# Substitutions in a minibinder against a MIP18 family-like domain-containing protein

The target is a MIP18 family-like domain-containing protein.

Target sequence: MSEDLKKKVIEALETVTDPEIGIDVYNLGLIYDIRVVDEKTVKIAMSLTTMFCPLAATLPLMIIDVLKEKLGVDADVDIVYDPPWTPLRMTEKGRQMFKERFGYDIVEEYAKSTQEARE

Starting binder sequence: PPPPPGYRIRIRRVDEDDGGYYYRFTFTKVDPDPPRVYIADLPPDKPEPVIVYGSDPKDEALLLLRRYFLGQ

Predicted complex (target, then binder):
Amino acid sequence: MSEDLKKKVIEALETVTDPEIGIDVYNLGLIYDIRVVDEKTVKIAMSLTTMFCPLAATLPLMIIDVLKEKLGVDADVDIVYDPPWTPLRMTEKGRQMFKERFGYDIVEEYAKSTQEARE
Amino acid sequence: PPPPPGYRIRIRRVDEDDGGYYYRFTFTKVDPDPPRVYIADLPPDKPEPVIVYGSDPKDEALLLLRRYFLGQ
Repeated sequence: MSEDLKKKVIEALETVTDPEIGIDVYNLGLIYDIRVVDEKTVKIAMSLTTMFCPLAATLPLMIIDVLKEKLGVDADVDIVYDPPWTPLRMTEKGRQMFKERFGYDIVEEYAKSTQEARE
Repeated sequence: PPPPPGYRIRIRRVDEDDGGYYYRFTFTKVDPDPPRVYIADLPPDKPEPVIVYGSDPKDEALLLLRRYFLGQ
């Protein structure tokens, strides 16, 4: 029951794309947690912070809309800032999509910059 | 820019009996204790939010809503 709904929620989230990056919120790693409350209610913890743009927070509204329209599910969205979003939160699929679209591996570039700052 | 770290932000849809709906934004300023709560409702097709709970229009929550969610 709840695992089936969570899978459907993830599939719906994969249709919600960041308009600047063109990659969906789930594979970008913006979704920190999905909790099924009951058959018609989920709680979603997500970040708005990316390296790439000053997000107008249309993404939480798009998520709420898509879950209602596709699944009849009410989403209660919490915006979280801890831990801060980094490219390390992207899924392997998201990392590959980014590389195909922009021509470089964002995770490798992020790892280099944090290693250089430490040294 | 990221929102100030002293706020928790919740967003949910509220459906009305007439088939309309709005997005309810709940901003909780968690420092100082006790937390202060501000609520703004945004209809999907309207440019202006409605302050449901909190102080006047120059309140921090309204500024946050306009800056980060309305592009103002």

Nothing was measured in a laboratory: every structure and every effect described here came from computational prediction.

## 1. Ile11Leu/Phe69Ile

The first variant, Ile11Leu/Phe69Ile, was predicted to bind about as well as the starting design. Ile11, on the binder's first strand, had packed against target Pro60, Ile64 and Ile79. Leucine lost the contact with Ile64 but kept the others, along with a backbone hydrogen bond to target Val77. On the binder's helix, Phe69 had rested against target Leu48 and Ala57, whereas isoleucine only grazed Ala56 and Ala57. Both replacements were hydrophobic, which may explain why the looser packing was tolerated. The starting design remained the running best.

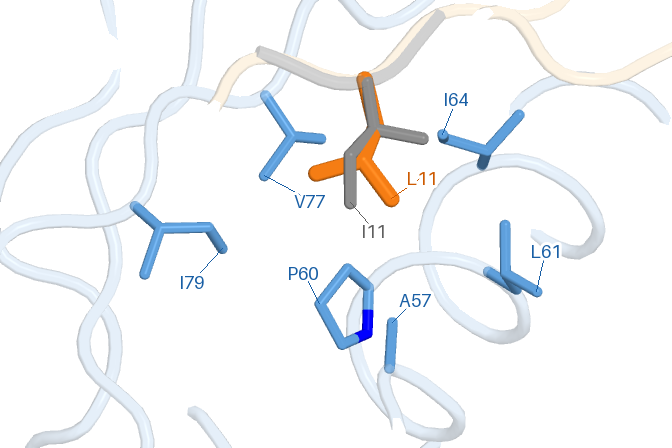
Ile11Leu is shown near target Pro60, Ile64, Val77 and Ile79, with the old side chain gray, the new one orange and the target's residues blue. Dashes in these pictures mark polar contacts in a single prediction; only those that persist from model to model count as bonds in the text.

## 2. Arg10Phe

Arg10Phe left predicted binding essentially unchanged. On the binder's first strand, Arg10 had formed a salt bridge with target Asp76 and lain against Asp78. Phenylalanine kept the contact with Asp78 but, being uncharged, could not form the bridge. Binder Arg8 now paired with target Asp78, so one ionic interaction may have compensated for another. The substitution was not retained.

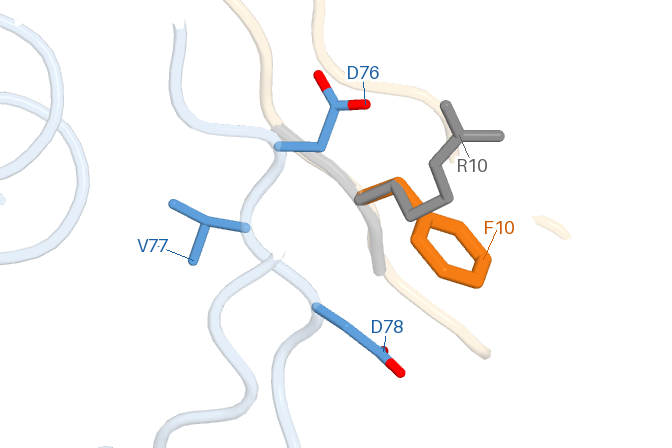
Arg10Phe is shown beside target Asp76, Val77 and Asp78.

## 3. Pro4Leu/Tyr68Phe

Pro4Leu/Tyr68Phe was predicted to improve binding. Position 4, in the binder's N-terminal loop, had no persistent target contact as either residue. Tyr68, in the binder's helix, had made a backbone hydrogen bond with target Ala57; phenylalanine instead packed against target Leu48, Ala57 and Ile79. Nearby, binder Phe69 exchanged target Leu48 for Leu61. Binder Pro2 also gained contact with target Tyr81, while binder Arg10 lost its contact with Asp78.

Removing the tyrosine hydroxyl plausibly let the ring settle into a nonpolar patch without the cost of burying a polar group. The substitutions were not tested separately, however, so neither could be given sole credit. Both were carried forward in the new running best.

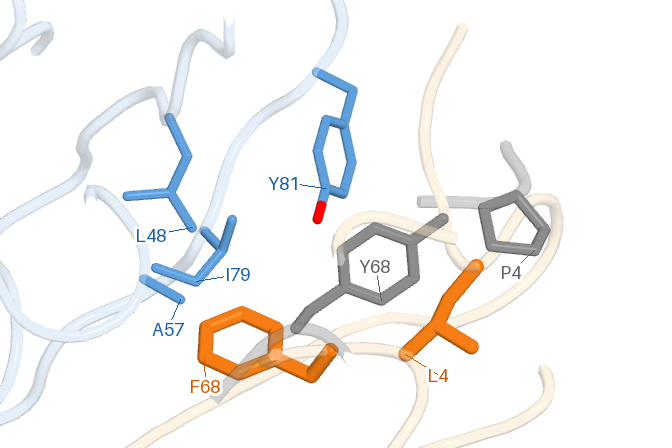
Tyr68Phe and Pro4Leu are shown with target Leu48, Ala57, Ile79 and Tyr81.

## 4. Pro3Leu/Asp31Asn

With Pro3Leu/Asp31Asn, predicted binding stayed level with the running best. Binder Pro3 had lain against target Tyr81, a common pairing of proline and an aromatic ring, whereas leucine merely brushed Leu48, Thr50 and Tyr81. Binder Leu4 gained a backbone hydrogen bond to Tyr81, perhaps offsetting that loss. Binder Phe68 and Phe69 lost contact with target Ile79 and Leu61, respectively. Loop position 31 stayed clear of the target, and neither substitution was kept.

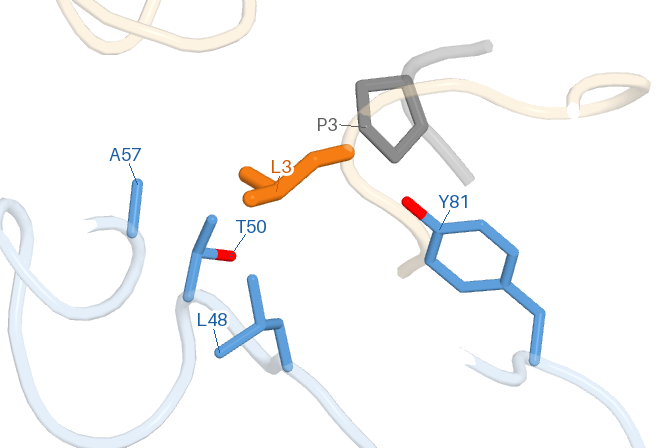
Pro3Leu is shown near target Leu48, Thr50, Ala57 and Tyr81.

## 5. Arg12Ile

Arg12Ile had no appreciable effect on predicted binding. On the binder's first strand, Arg12 had made only glancing contact with target Ile64, Ala75 and Asp76. Isoleucine packed against Asp76, while binder Phe68 lost contact with target Ile79. Branched side chains suit strands, but a hydrocarbon probably had little to gain beside a carboxylate. The running best kept arginine.

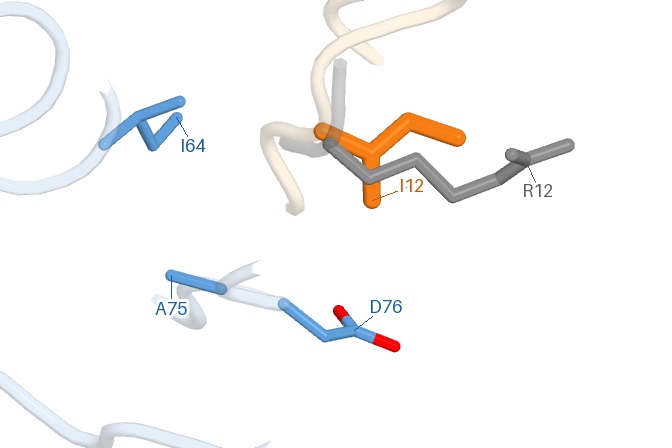
Arg12Ile is shown with target Ile64, Ala75 and Asp76.

## 6. Thr26Ile/Pro43Arg

Thr26Ile/Pro43Arg was predicted neither to improve nor to impair binding. Position 26, on the binder's second strand, and position 43, in a loop, made no lasting contact with the target before or after. A salt bridge appeared between binder Arg13 and target Asp65, but brought no evident benefit. The variant was set aside.

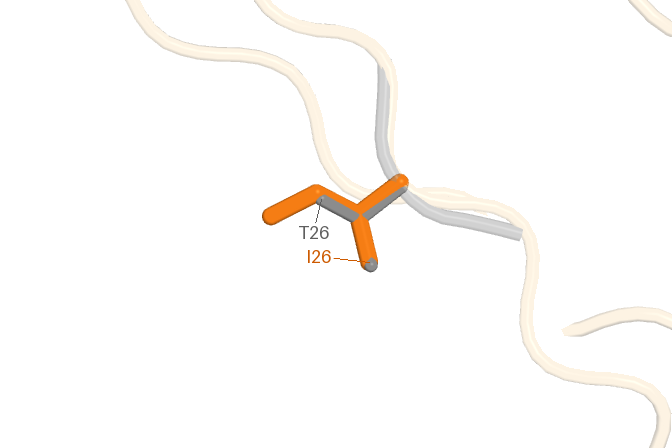
Thr26Ile is shown, with no target residue close enough to be drawn.

## 7. Pro2Met

Predicted binding was much the same after Pro2Met. Near the binder's N terminus, Pro2 had rested on target Tyr81, which the more flexible methionine scarcely reached. This suggested that the contact from position 2 contributed little. Proline was retained.

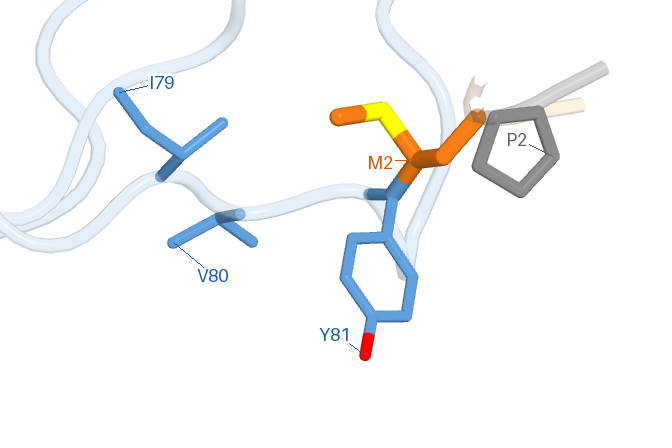
Pro2Met is shown near target Ile79, Val80 and Tyr81.

## 8. Lys58Arg

Lys58Arg made no clear difference to predicted binding. The substitution preserved a positive charge on the binder's helix, at a position where neither side chain engaged the target. Arginine's greater capacity for hydrogen bonding thus had no partner across the interface, and the running best stood.

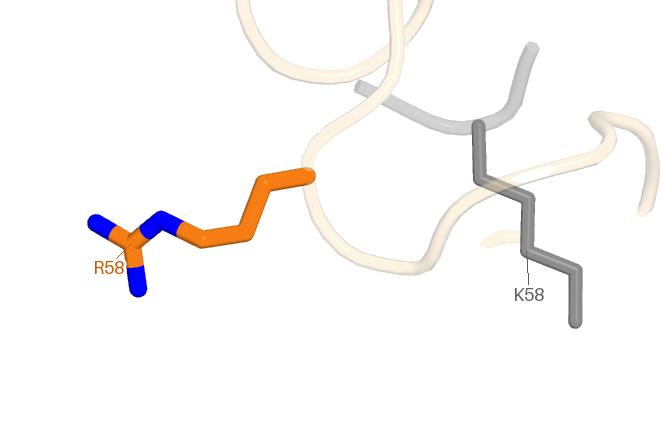
Lys58Arg is shown with the old binder laid onto the new pose and no target residue close enough to be drawn.

## 9. Asp15Glu

The Asp15Glu variant matched the running best in predicted binding. Asp15, on the binder's first strand, had formed a salt bridge with target Lys68 while lying near the like charge of target Asp74. The longer glutamate simply packed against Lys68, so an attraction and a repulsion disappeared together and may have cancelled. Binder Arg13 gained a bridge to target Asp65, and binder Phe68 and Phe69 lost their respective contacts with target Ile79 and Leu61. Aspartate was kept.

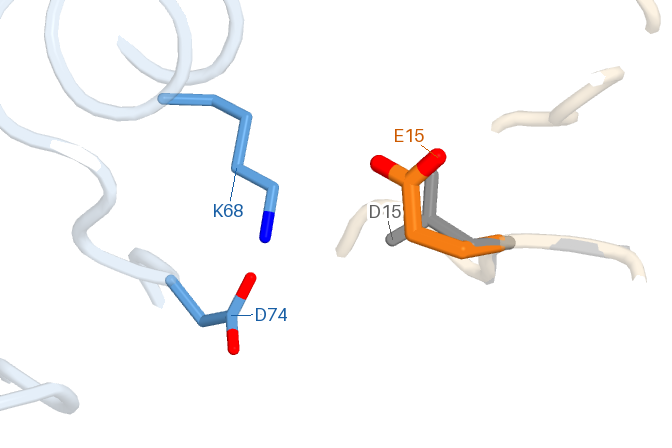
Asp15Glu is shown with target Lys68 and Asp74.

## 10. Asp41Glu/Leu63Arg

Asp41Glu/Leu63Arg was also predicted to leave binding about the same. Neither position 41, on the binder's third strand, nor position 63, on its helix, contacted the target steadily in either form. Binder Phe68 and Phe69 again drew away from target Ile79 and Leu61 without apparent cost, suggesting that these particular contacts were dispensable. Neither substitution was adopted.

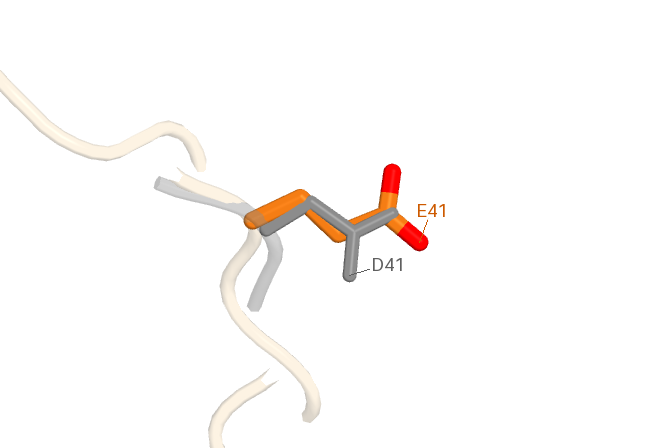
Asp41Glu is shown, with no target residue within drawing range.

## 11. Phe25Tyr

Phe25Tyr produced no real shift in predicted binding. On the binder's second strand, both aromatic side chains packed against Leu61 of the target's helix, although binder Phe69 lost its own contact with that leucine. The ring was preserved, and the added hydroxyl appeared to be accommodated without offering anything. The running best kept phenylalanine.

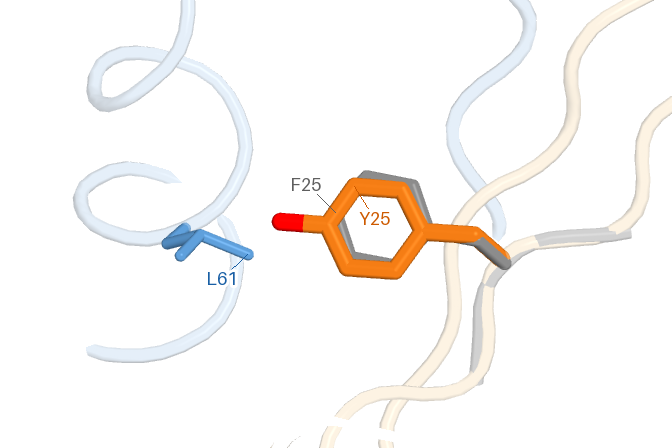
Phe25Tyr is shown against target Leu61.

## 12. Pro32Ala/Asp33Glu

For Pro32Ala/Asp33Glu, the predicted effect on binding was negligible. These substitutions removed a rigid proline and lengthened an acidic side chain in a binder loop. That loop position and its neighbour had no stable contact with the target before or after, which probably accounted for the result. The variant was not carried forward.

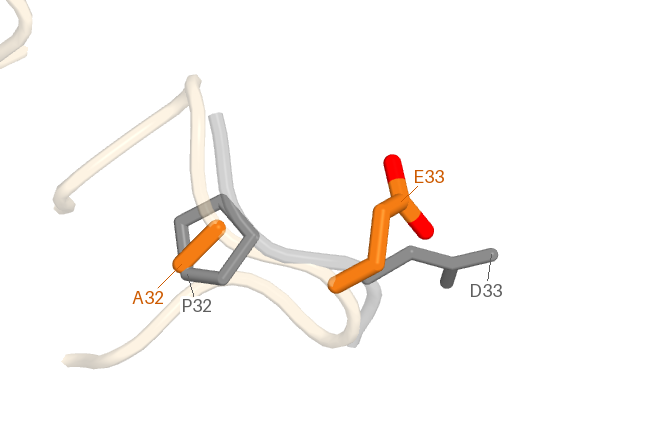
Pro32Ala and Asp33Glu are shown, with no target residue near enough to appear.

## 13. Leu64Val

Leu64Val was predicted to improve binding. Neither leucine nor valine at this position in the binder's helix touched the target consistently, and binder Phe68 and Phe69 lost contact with target Ile79 and Leu61, respectively. The contacts therefore did not explain the gain. A smaller side chain might have altered how the helix sat within the binder, but that remained conjecture. Val64 joined Leu4 and Phe68 in the new running best.

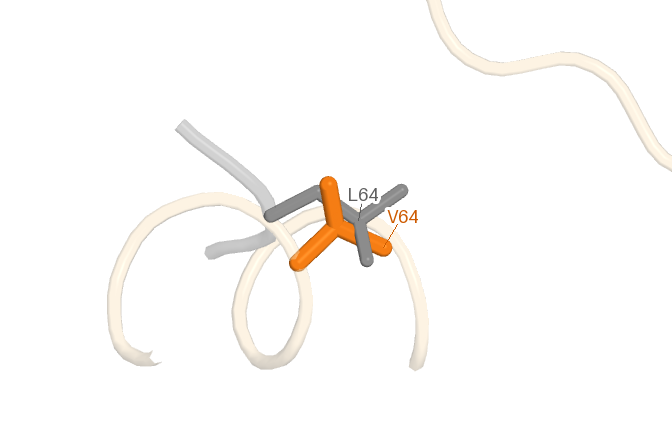
Leu64Val is shown, with no target residue close enough to be drawn.

## 14. Arg13Gln/Phe25Thr

Arg13Gln/Phe25Thr was predicted to impair binding. Binder Arg13, on the first strand, had packed against target Lys68 despite their like charges; glutamine removed the repulsion but only skimmed Ile64 and Lys68. Binder Phe25 had covered target Ala57 and Leu61, whereas the small, polar threonine made no steady contact.

The surrounding interface shifted too. Binder Pro3 moved from target Tyr81 to Leu48 and Ala56, and binder Phe68 gained a backbone hydrogen bond to Ala56. Binder Ile9 and Tyr23 lost packing against target Tyr81 and Asp65, respectively. Since tyrosine had been tolerated at position 25, losing the aromatic ring was a plausible cause, though Arg13Gln could have contributed. Both substitutions were rejected.

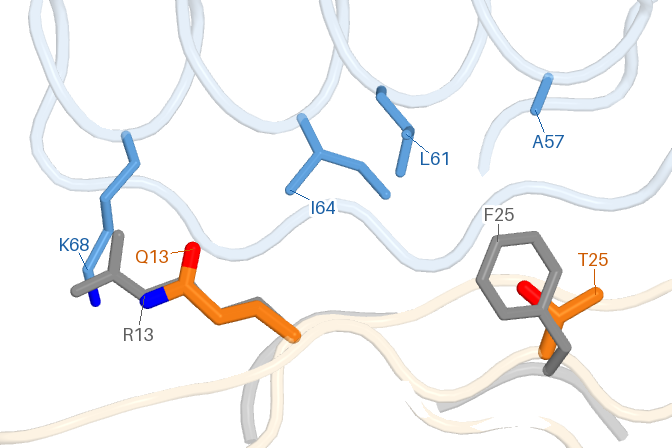
Arg13Gln and Phe25Thr are shown with target Ala57, Leu61, Ile64 and Lys68.

## 15. Ile11Thr/Arg12Thr

Ile11Thr/Arg12Thr was predicted to impair binding severely. Binder Thr11 kept the backbone hydrogen bond to target Val77 and the contacts with Pro60 and Ile64, but no longer reached Ile79. Binder Thr12 packed against target Asp76, which arginine had only grazed. Binder Phe68 shifted from target Leu48 toward Ala56 and Ile79.

Threonine is branched like isoleucine, but it is shorter and placed a hydroxyl among nonpolar target side chains. Leucine had been tolerated at position 11, as had the loss of arginine at position 12. The likelier cause was thus the loss of hydrophobic bulk at position 11, although this variant did not isolate it. The running best was unchanged.

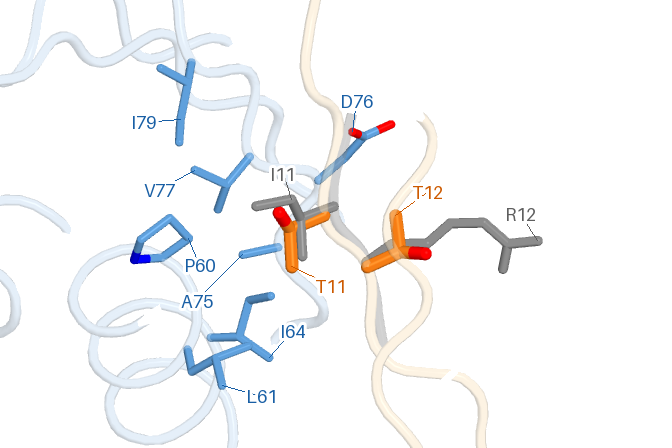
Ile11Thr and Arg12Thr are shown with target Pro60, Ile64, Asp76, Val77 and Ile79.

## 16. Pro1Gln/Leu70Phe

Pro1Gln/Leu70Phe gave predicted binding comparable to that of the running best. At the binder's N terminus, glutamine lightly touched target Thr50, where proline had made no regular contact. Helix position 70 stayed out of the interface. Binder Arg10 lost packing against target Asp76 and gained a salt bridge to Asp78, but also approached the like charge of target Lys43. Binder Phe68 added contact with target Ala56. These rearrangements brought no evident net advantage, and neither substitution was kept.

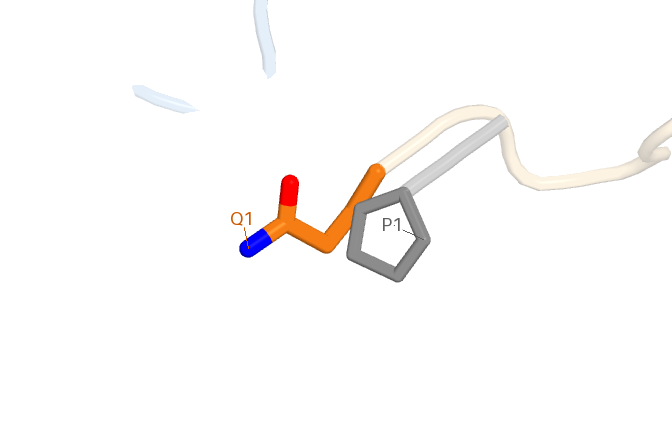
Pro1Gln is shown, with no target residue close enough to be drawn.

## 17. Arg10Tyr/Phe68Ile

Arg10Tyr/Phe68Ile was predicted to impair binding by a large margin. Binder Tyr10 lay against target Asp78 in place of arginine's packing and salt bridge with Asp76. Binder Ile68 retained contact with target Ala57 but lost Leu48. Binder Ile9 and Phe25 also lost target Tyr81 and Leu61, respectively. New salt bridges, from binder Arg8 to target Asp78 and from binder Arg13 to target Asp65 and Glu69, did not make up the deficit.

An aromatic residue at position 10 had been tolerated in Arg10Phe. That pointed to position 68, where isoleucine probably could not cover the nonpolar patch as a ring did, although the pairing left this unproven. The variant was discarded.

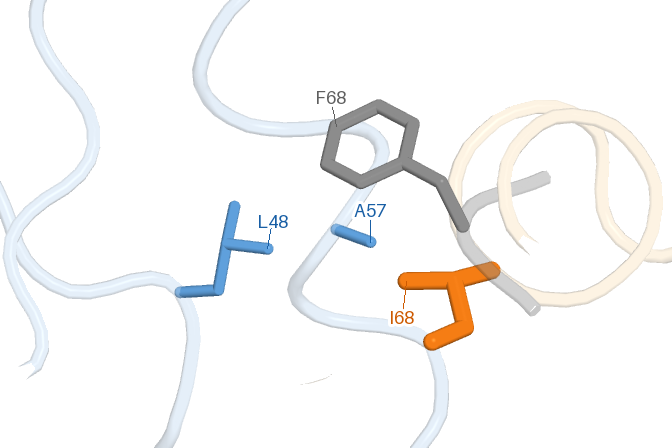
Phe68Ile is shown with target Leu48 and Ala57, with the old binder laid onto the new pose.

## The final design and what the predictions favor

The best design overall was variant 13, which carried Pro4Leu/Leu64Val/Tyr68Phe. Its interface was modelled with confidence, and it was predicted to bind far better than the starting design.

Final binder sequence: PPPLPGYRIRIRRVDEDDGGYYYRFTFTKVDPDPPRVYIADLPPDKPEPVIVYGSDPKDEALLVLRRFFLGQ

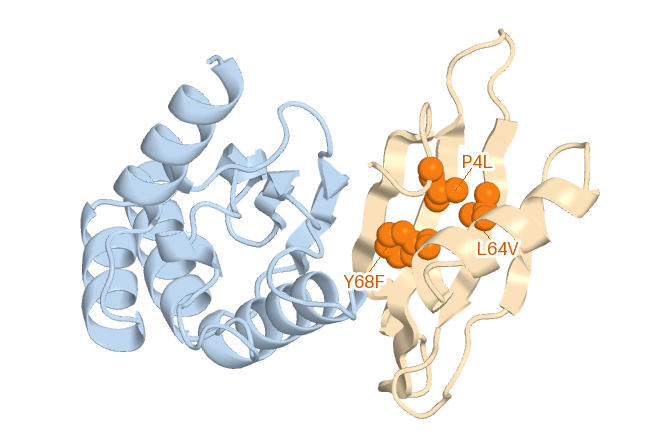
The whole final complex is shown with the target pale blue, the binder pale orange and the side chains that differ from the start as orange spheres.

The predictions favored a binder strand paired with the target's strand, through backbone hydrogen bonds from binder Ile9 to target Ile79 and from binder Ile11 to target Val77. Position 11 appeared to need a sizeable aliphatic side chain, isoleucine or leucine, against the surface formed by target Pro60, Ile64 and Ile79.

Aromatic rings covered the adjoining surface. Phenylalanine or tyrosine suited binder position 25, against target Leu61, and the best design had phenylalanine at position 68, against target Leu48 and Ala57. Binder Tyr23, which was never varied, packed against target Leu61 and Ile64 and hydrogen-bonded to Asp65. Valine was favored over leucine at binder position 64, for reasons the contacts did not reveal.

The periphery was more permissive. The binder's prolines beside target Tyr81, and its salt bridges from Arg10 to target Asp76 and from Asp15 to target Lys68, could each be given up with little predicted effect. The changes to avoid, each seen only alongside another substitution, were a small polar residue at binder position 11 or 25 and loss of the ring at position 68. Extra salt bridges did not appear to substitute for that hydrophobic packing.